How does a small helical protein grip a surface where greasy side chains sit among charged ones? Covering the greasy patches pays, but stripping water from a charge is costly unless a polar partner takes its place. That is the problem on the strands and helix of our target, a bacterial transcriptional coactivator p15 (PC4) C-terminal domain-containing protein.

The target: MMAFKYEITERIAVLSTNSSGWERQLNLISWNDHEPKYDIRDWSPDGSKMGKGISMTKEDLIALKGILDDMEL

The starting minibinder, 74 residues long: SNPRKDALESRKFYYILELAIDMLQIRKLEASDDDSPDKRRELRDLRKSAAKLKRQIAATRRQIAEIEAEIAAQ

The two are predicted to dock like this:
């Protein structure tokens, strides 16, 4: 039985780095060979461990800008 | 560096994104012509989820403010 698989198809940006060296990254990721989706996720310093994250389509990412502008952050 | 504050900031960031995604799904369902019981149930669940996330964000902001006040007093 195969485990879940992923591929970072494009490394877009490091949004922040915390004191422990974990990076919040924006990437394009293909999950199980499906069409790549935008992914915002925390990664360990050596990139070996995935942390908390959210995956979304390009359409959702674009719409998210408007929602975030209206939210109190 | 403050590891407690860093963890709370990360938690808050993802709560805000999760809330924004819930709001997108709510807007999509509200725009749909579907009037099925499944749609009404999904809307109720999403609205409940959004309300919980708002409370979690508020609680996390208070915890961060407490830590910031402690640091400023040093």
């Amino acid at each position: 039985m195969m485990a879940f698989k992923y591929e970072i198809t494009e490394r877009i940006a490091v949004l922040s780095t915390n004191s422990s060296g974990w990076e919040r990254q924006l990437n394009l990721i293909s999950w199980n060979d499906h069409e790549p989706k935008y992914d915002i996720r925390d990664w360990s310093p050596d990139g070996s461990k995935m942390g908390k994250g959210i995956s979304m389509t390009k359409e959702d990412l674009i719409a998210l800008k408007g929602i975030l502008d209206d939210m109190e952050l | 560096s403050n590891p407690r504050k860093d963890a709370l900031e990360s938690r808050k960031f993802y709560y805000i994104l999760e809330l924004a995604i819930d709001m997108l799904q709510i807007r999509k369902l509200e725009a749909s012509d579907d009037d099925s019981p499944d749609k009404r149930r999904e809307l109720r669940d999403l609205r409940k989820s959004a309300a919980k996330l708002k409370r979690q964000i508020a609680a996390t902001r208070r915890q961060i403010a407490e830590i910031e006040a402690e640091i400023a007093a040093q």

All structures and binding effects here are computed, not measured. Each mutant is made from, and compared with, the incumbent, the best design so far. The starting design has no reliable docking position, so its contacts are unknown.

Q: What is the expected effect of A20→S, in the binder's first helix?

A: It is expected to diminish binding. The mutant also fails to dock convincingly, so contacts cannot explain the loss.

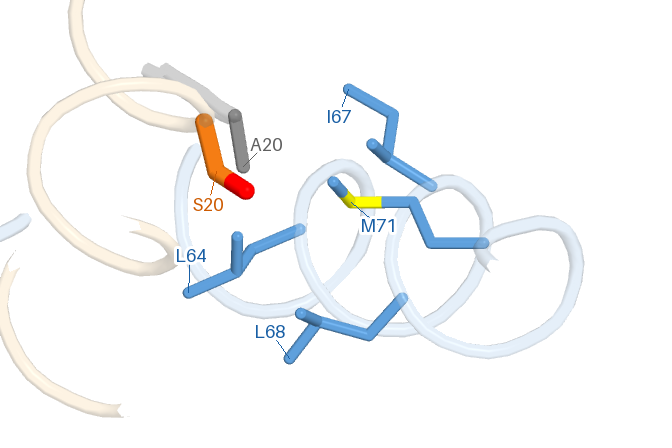
A20→S near target L64, I67, L68 and M71, with the old side chain gray, the new one orange and target residues blue. In every panel, a dashed line is a polar contact in that particular model; the description keeps to bonds found in a majority of the models.

Q: Does binding go down after R61→K, in the binder's second helix?

A: No, it is predicted to stay about level. K61 keeps the positive charge and only grazes target E72 and L73.

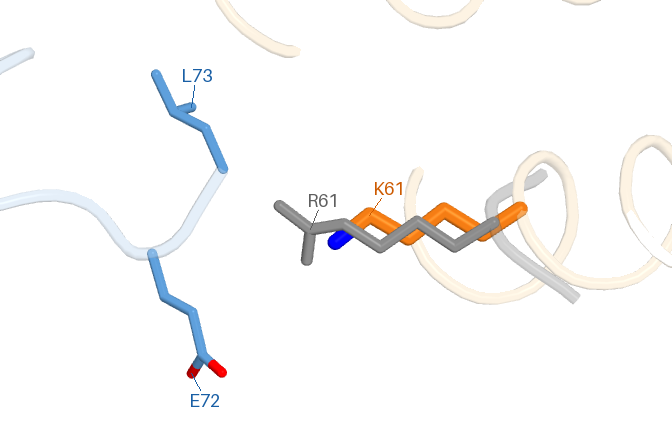
R61→K with target E72 and L73.

Q: Is I16→Y, in the first helix, an improvement or a regression?

A: A predicted regression. No trustworthy binding position emerges, leaving the cause open.

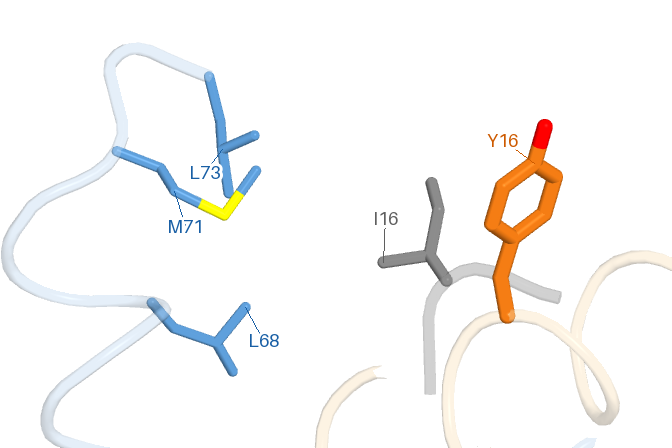
I16→Y with target L68, M71 and L73.

Q: What should we expect from the first-helix pair L24→K and R27→F?

A: Little change in predicted binding. K24 rests against target A63, G66 and I67, while F27 finds no lasting partner.

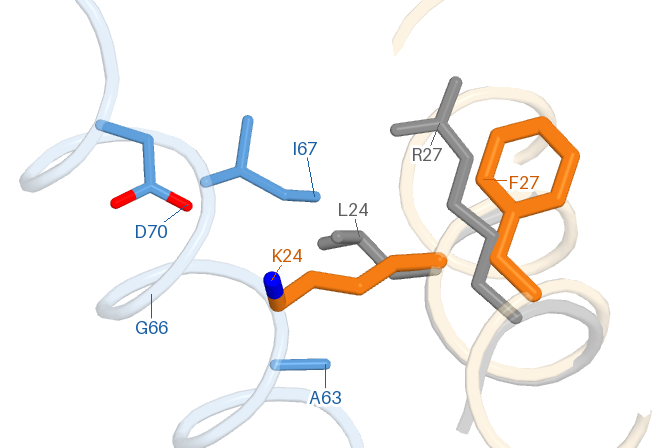
L24→K and R27→F near target A63, G66, I67 and D70, with the old binder overlaid on the new pose.

Q: Does L24→K alone lower binding?

A: No, the prediction stays about level, this time without a dependable placement. The starting design remains the incumbent.

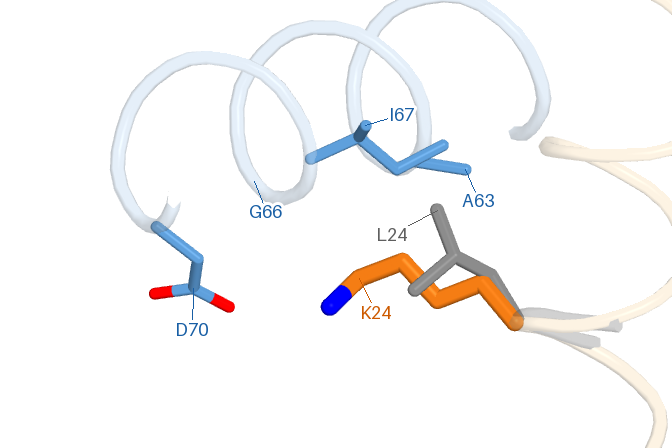
L24→K near target A63, G66, I67 and D70, with the old binder overlaid on the new pose.

Q: Are L17→V and R61→I, one in each helix, a step forward or back?

A: A predicted step back. Docking remains uncertain, and neither substitution can be blamed alone.

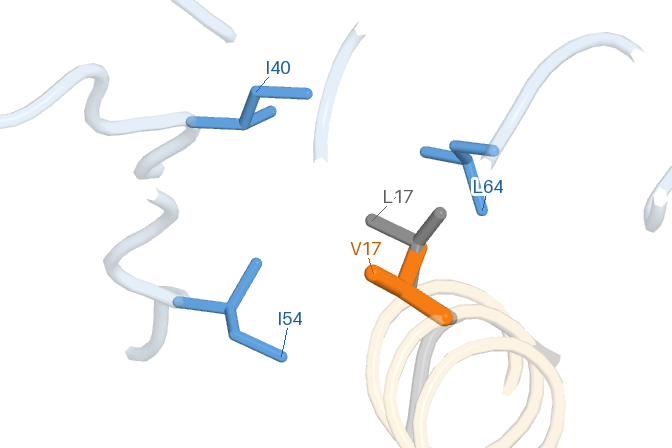
L17→V with target I40, I54 and L64.

Q: What is the expected effect of R11→E with L24→Y, both in the first helix?

A: They are expected to enhance binding greatly, and both enter the incumbent. The binder now docks clearly: Y24 lies against A63, G66 and I67 on the target helix, and E11 brushes target K52. The ring may fill the space over the small alanine and glycine, while glutamate may complement the lysine's charge. This mutant cannot separate their contributions.

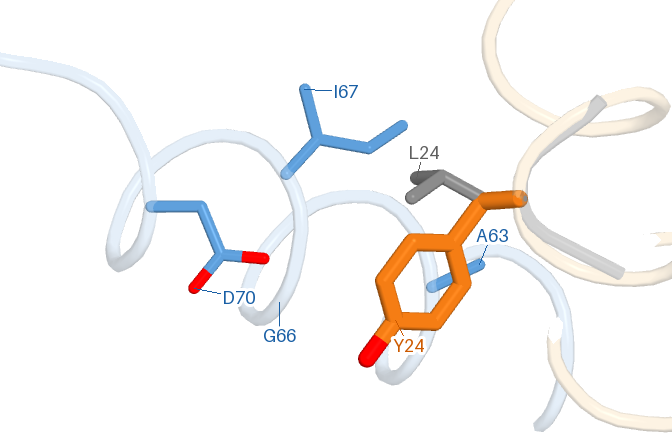
L24→Y near target A63, G66, I67 and D70, with the old binder overlaid on the new pose.

Q: Binder D6 hydrogen-bonds to S20 in a target loop. Does binding fall with D6→N?

A: No, it is predicted to hold steady, and D6 stays. N6 makes the same bond, suggesting the charge is dispensable.

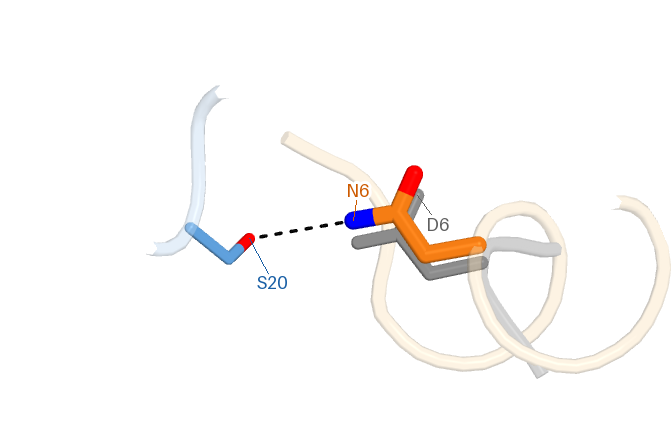
D6→N with target S20.

Q: Binder L17 lightly contacts target I40, I54 and L64. Is L17→R an improvement or a regression?

A: A large predicted regression, with no reliable docking left. A long, charged side chain is probably costly to bury among these hydrophobic residues.

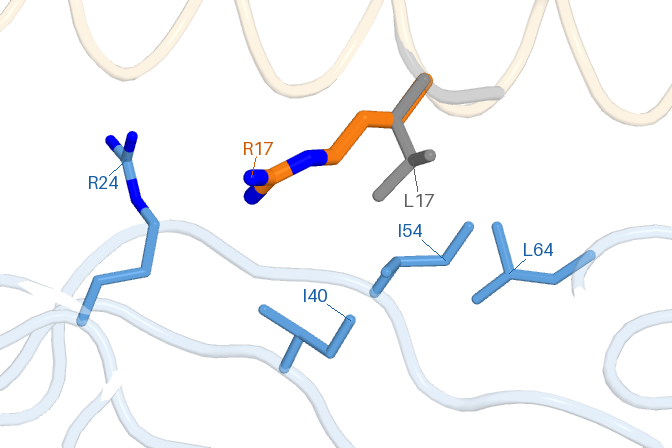
L17→R overlaid on the earlier pose, with target R24, I40, I54 and L64.

Q: Binder F13 leans on target R24. What should F13→L do?

A: It is expected to weaken binding. L13 still meets R24, and binder L17 gains packing with target I54, but D6 loses its bond to target S20 and Y14 its packing against target R24 and R41. The flat ring may help seat its neighbors.

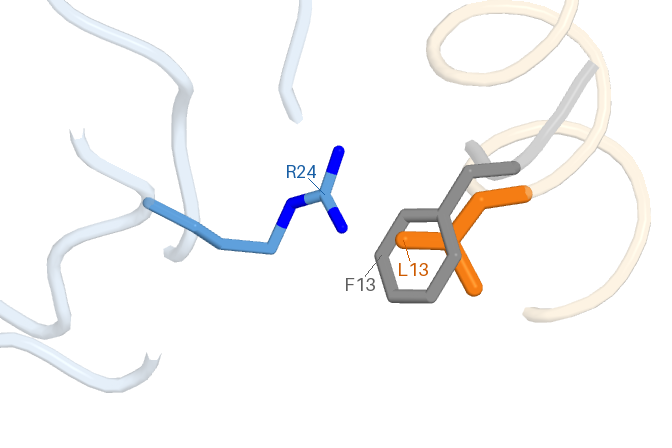
F13→L with target R24.

Q: Binder E18 grazes target I54. Does binding go down with E18→A?

A: No, it is predicted to go up, and A18 is carried forward. The light contact with I54 persists, and binder Q25 gains a hydrogen bond to the backbone of target E59. Removing a charge beside a hydrophobic residue may let the helix settle better.

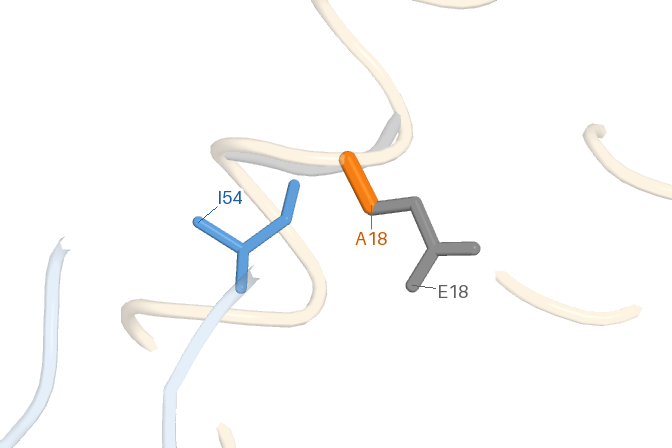
E18→A with target I54.

Q: Binder Y24 covers target A63, G66 and I67. Is Y24→L better or worse than the incumbent?

A: Far worse in the prediction, and the defined docking disappears. E11 is still present, so this reversal shows that the tyrosine itself matters here, perhaps because leucine covers the shallow patch less well.

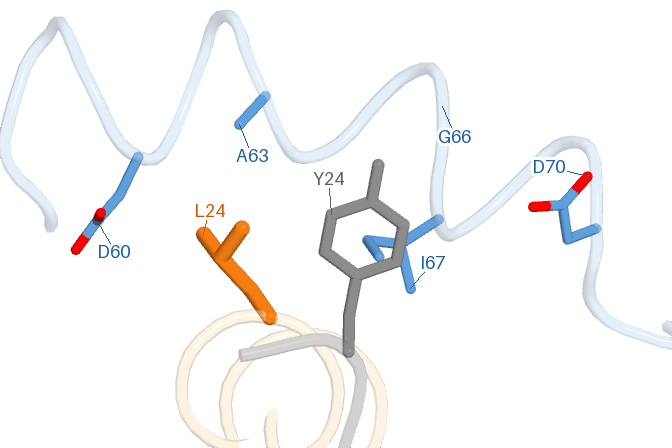
Y24→L with target D60, A63, G66, I67 and D70.

Q: Binder S10 hydrogen-bonds to target D42. What is the expected effect of S10→E?

A: It is expected to diminish binding sharply. The binder loses its clear placement, plausibly because a small hydrogen-bond donor has become a larger acid that repels D42.

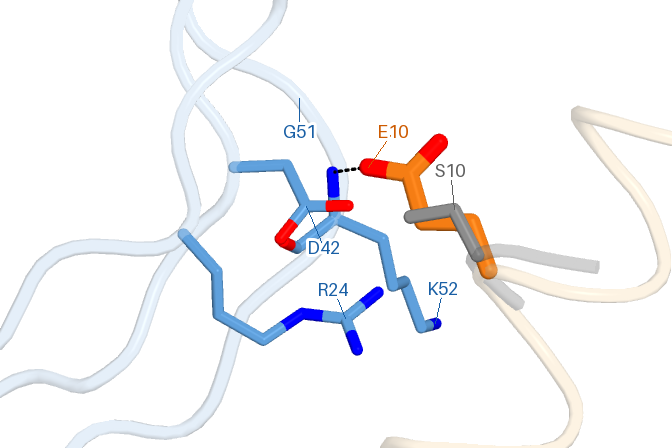
S10→E with target R24, D42, G51 and K52.

Q: Binder Y14 hydrogen-bonds to target R24 and D42 and nestles against both, along with I40, R41, K52, G53 and I54. Does Y14→H reduce binding?

A: Yes, predicted binding drops steeply, and docking becomes uncertain. Histidine probably lacks the reach to span this strand surface and make both bonds.

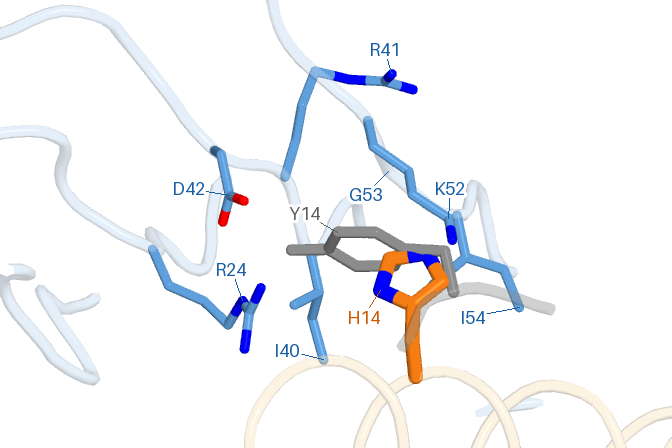
Y14→H with target R24, I40, R41, D42, K52, G53 and I54.

Q: Binder I21 sits against target D60. Is I21→M an improvement or a regression?

A: A large predicted regression, with no convincing arrangement of the complex. Both side chains are hydrophobic, so isoleucine's compact, branched shape may be what counts.

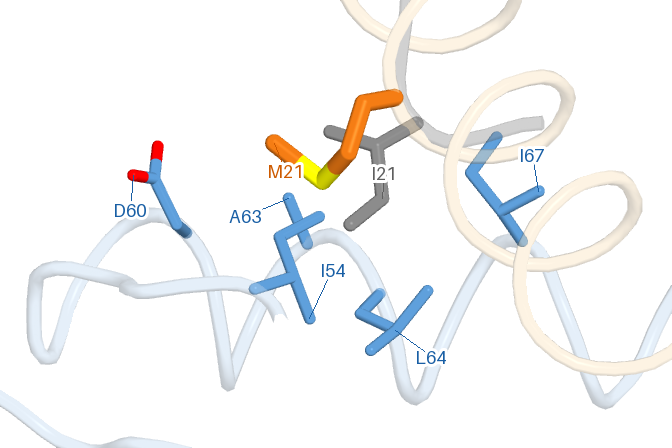
I21→M with target I54, D60, A63, L64 and I67.

Q: With A18 in place, binder F13 still rests on target R24. What should F13→L do now?

A: It is expected to weaken binding greatly. L13 only skims R24. Binder I21 gains packing with target M56, but Y14 loses its packing against target R41, and Q25 loses both its bond to the target E59 backbone and its packing against A63. Again, the ring seems to support contacts along the helix.

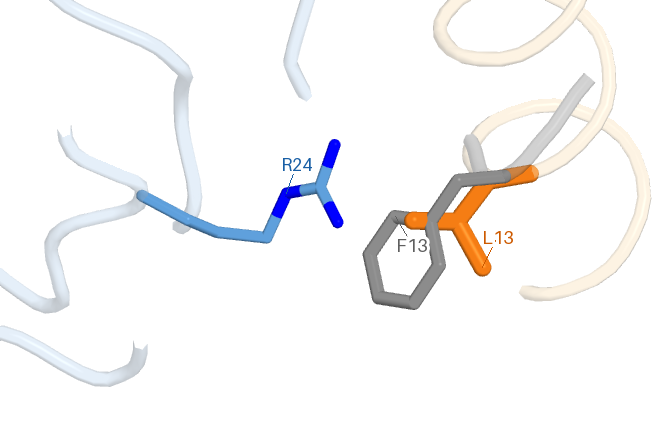
F13→L with target R24.

Q: Binder Q25 hydrogen-bonds to target D60 and the E59 backbone and lies against A63, while binder I71 has no stable contact. Does binding fall with Q25→F and I71→E?

A: No, it is predicted to stay about level, and neither is kept. F25 presses against the same target residues, and E71 remains unengaged. Binder L17 gains packing with target L64, while Y24 loses it with target G66. Nonpolar contact may make up for the lost bonds.

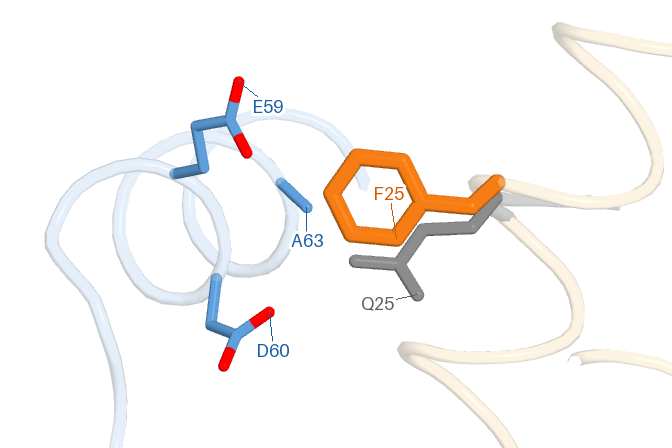
Q25→F with target E59, D60 and A63.

Q: Binder A20 brushes target I67, and Y24 covers target A63, G66 and I67. Is A20→I with Y24→D a gain or a loss?

A: Neither: it is predicted to perform on par, and the incumbent stands. Both new residues meet I67, and binder L17 settles onto target I54 and L64. Binder I21 loses its packing with target D60, and Q25 its E59 backbone bond and A63 packing. The larger I20 may compensate for the missing ring, though neither substitution is tested alone.

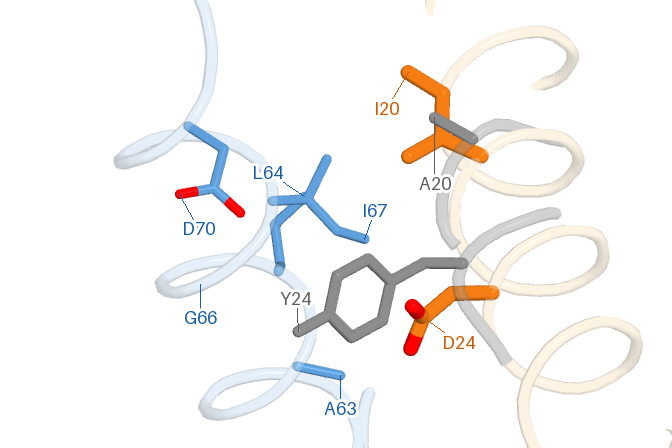
A20→I and Y24→D with target A63, L64, G66, I67 and D70.

Q: Binder M23, in the first helix, makes no consistent target contact. What is the expected effect of M23→E?

A: It is expected to enhance binding, and E23 is kept. It has no steady partner either, so contacts do not explain the gain. Glutamate may simply suit a water-facing position better.

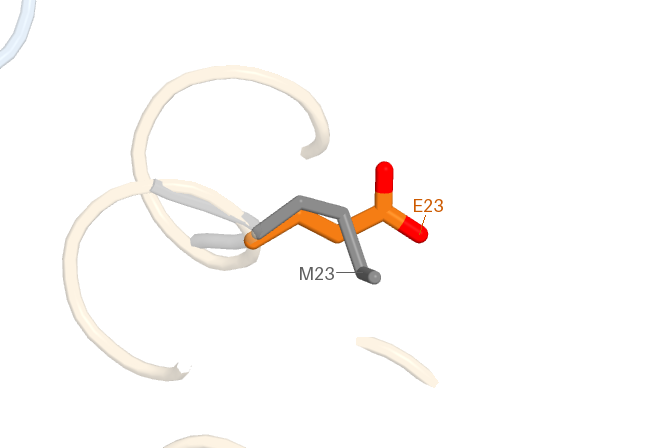
M23→E, with no target residue close enough to draw.

The best design overall carries R11→E, E18→A, M23→E and L24→Y. It has a confidently modelled interface and is predicted to bind far better than the start.

Its sequence: SNPRKDALESEKFYYILALAIDEYQIRKLEASDDDSPDKRRELRDLRKSAAKLKRQIAATRRQIAEIEAEIAAQ

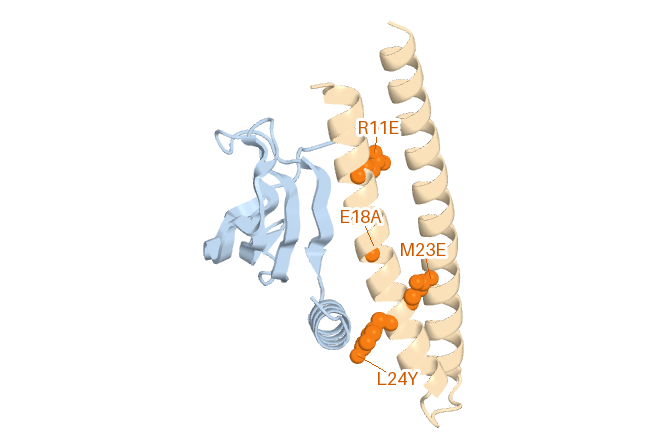
The final complex, with the target pale blue, the binder pale orange and side chains that differ from the start as orange spheres.

The predictions favor a first helix that bridges the target's strands and helix. At the strand end, they favor tyrosine at binder position 14, bonding to target R24 and D42, an aromatic ring at 13 against R24, and a small hydrogen-bond donor at 10 facing D42. Either aspartate or asparagine at 6 serves target S20.

Toward the target helix, they favor leucine at binder position 17, isoleucine at 21 and tyrosine at 24, although aspartate at 24 is tolerated alongside isoleucine at 20. Position 25 appears to accept either hydrogen bonding or aromatic packing. Alanine is preferred to glutamate at 18, and glutamate to methionine at 23.

The models argue against arginine at 17, glutamate at 10, and seemingly mild substitutions such as F13→L, Y14→H and I21→M. This target appears to care about a side chain's shape as well as its chemical class.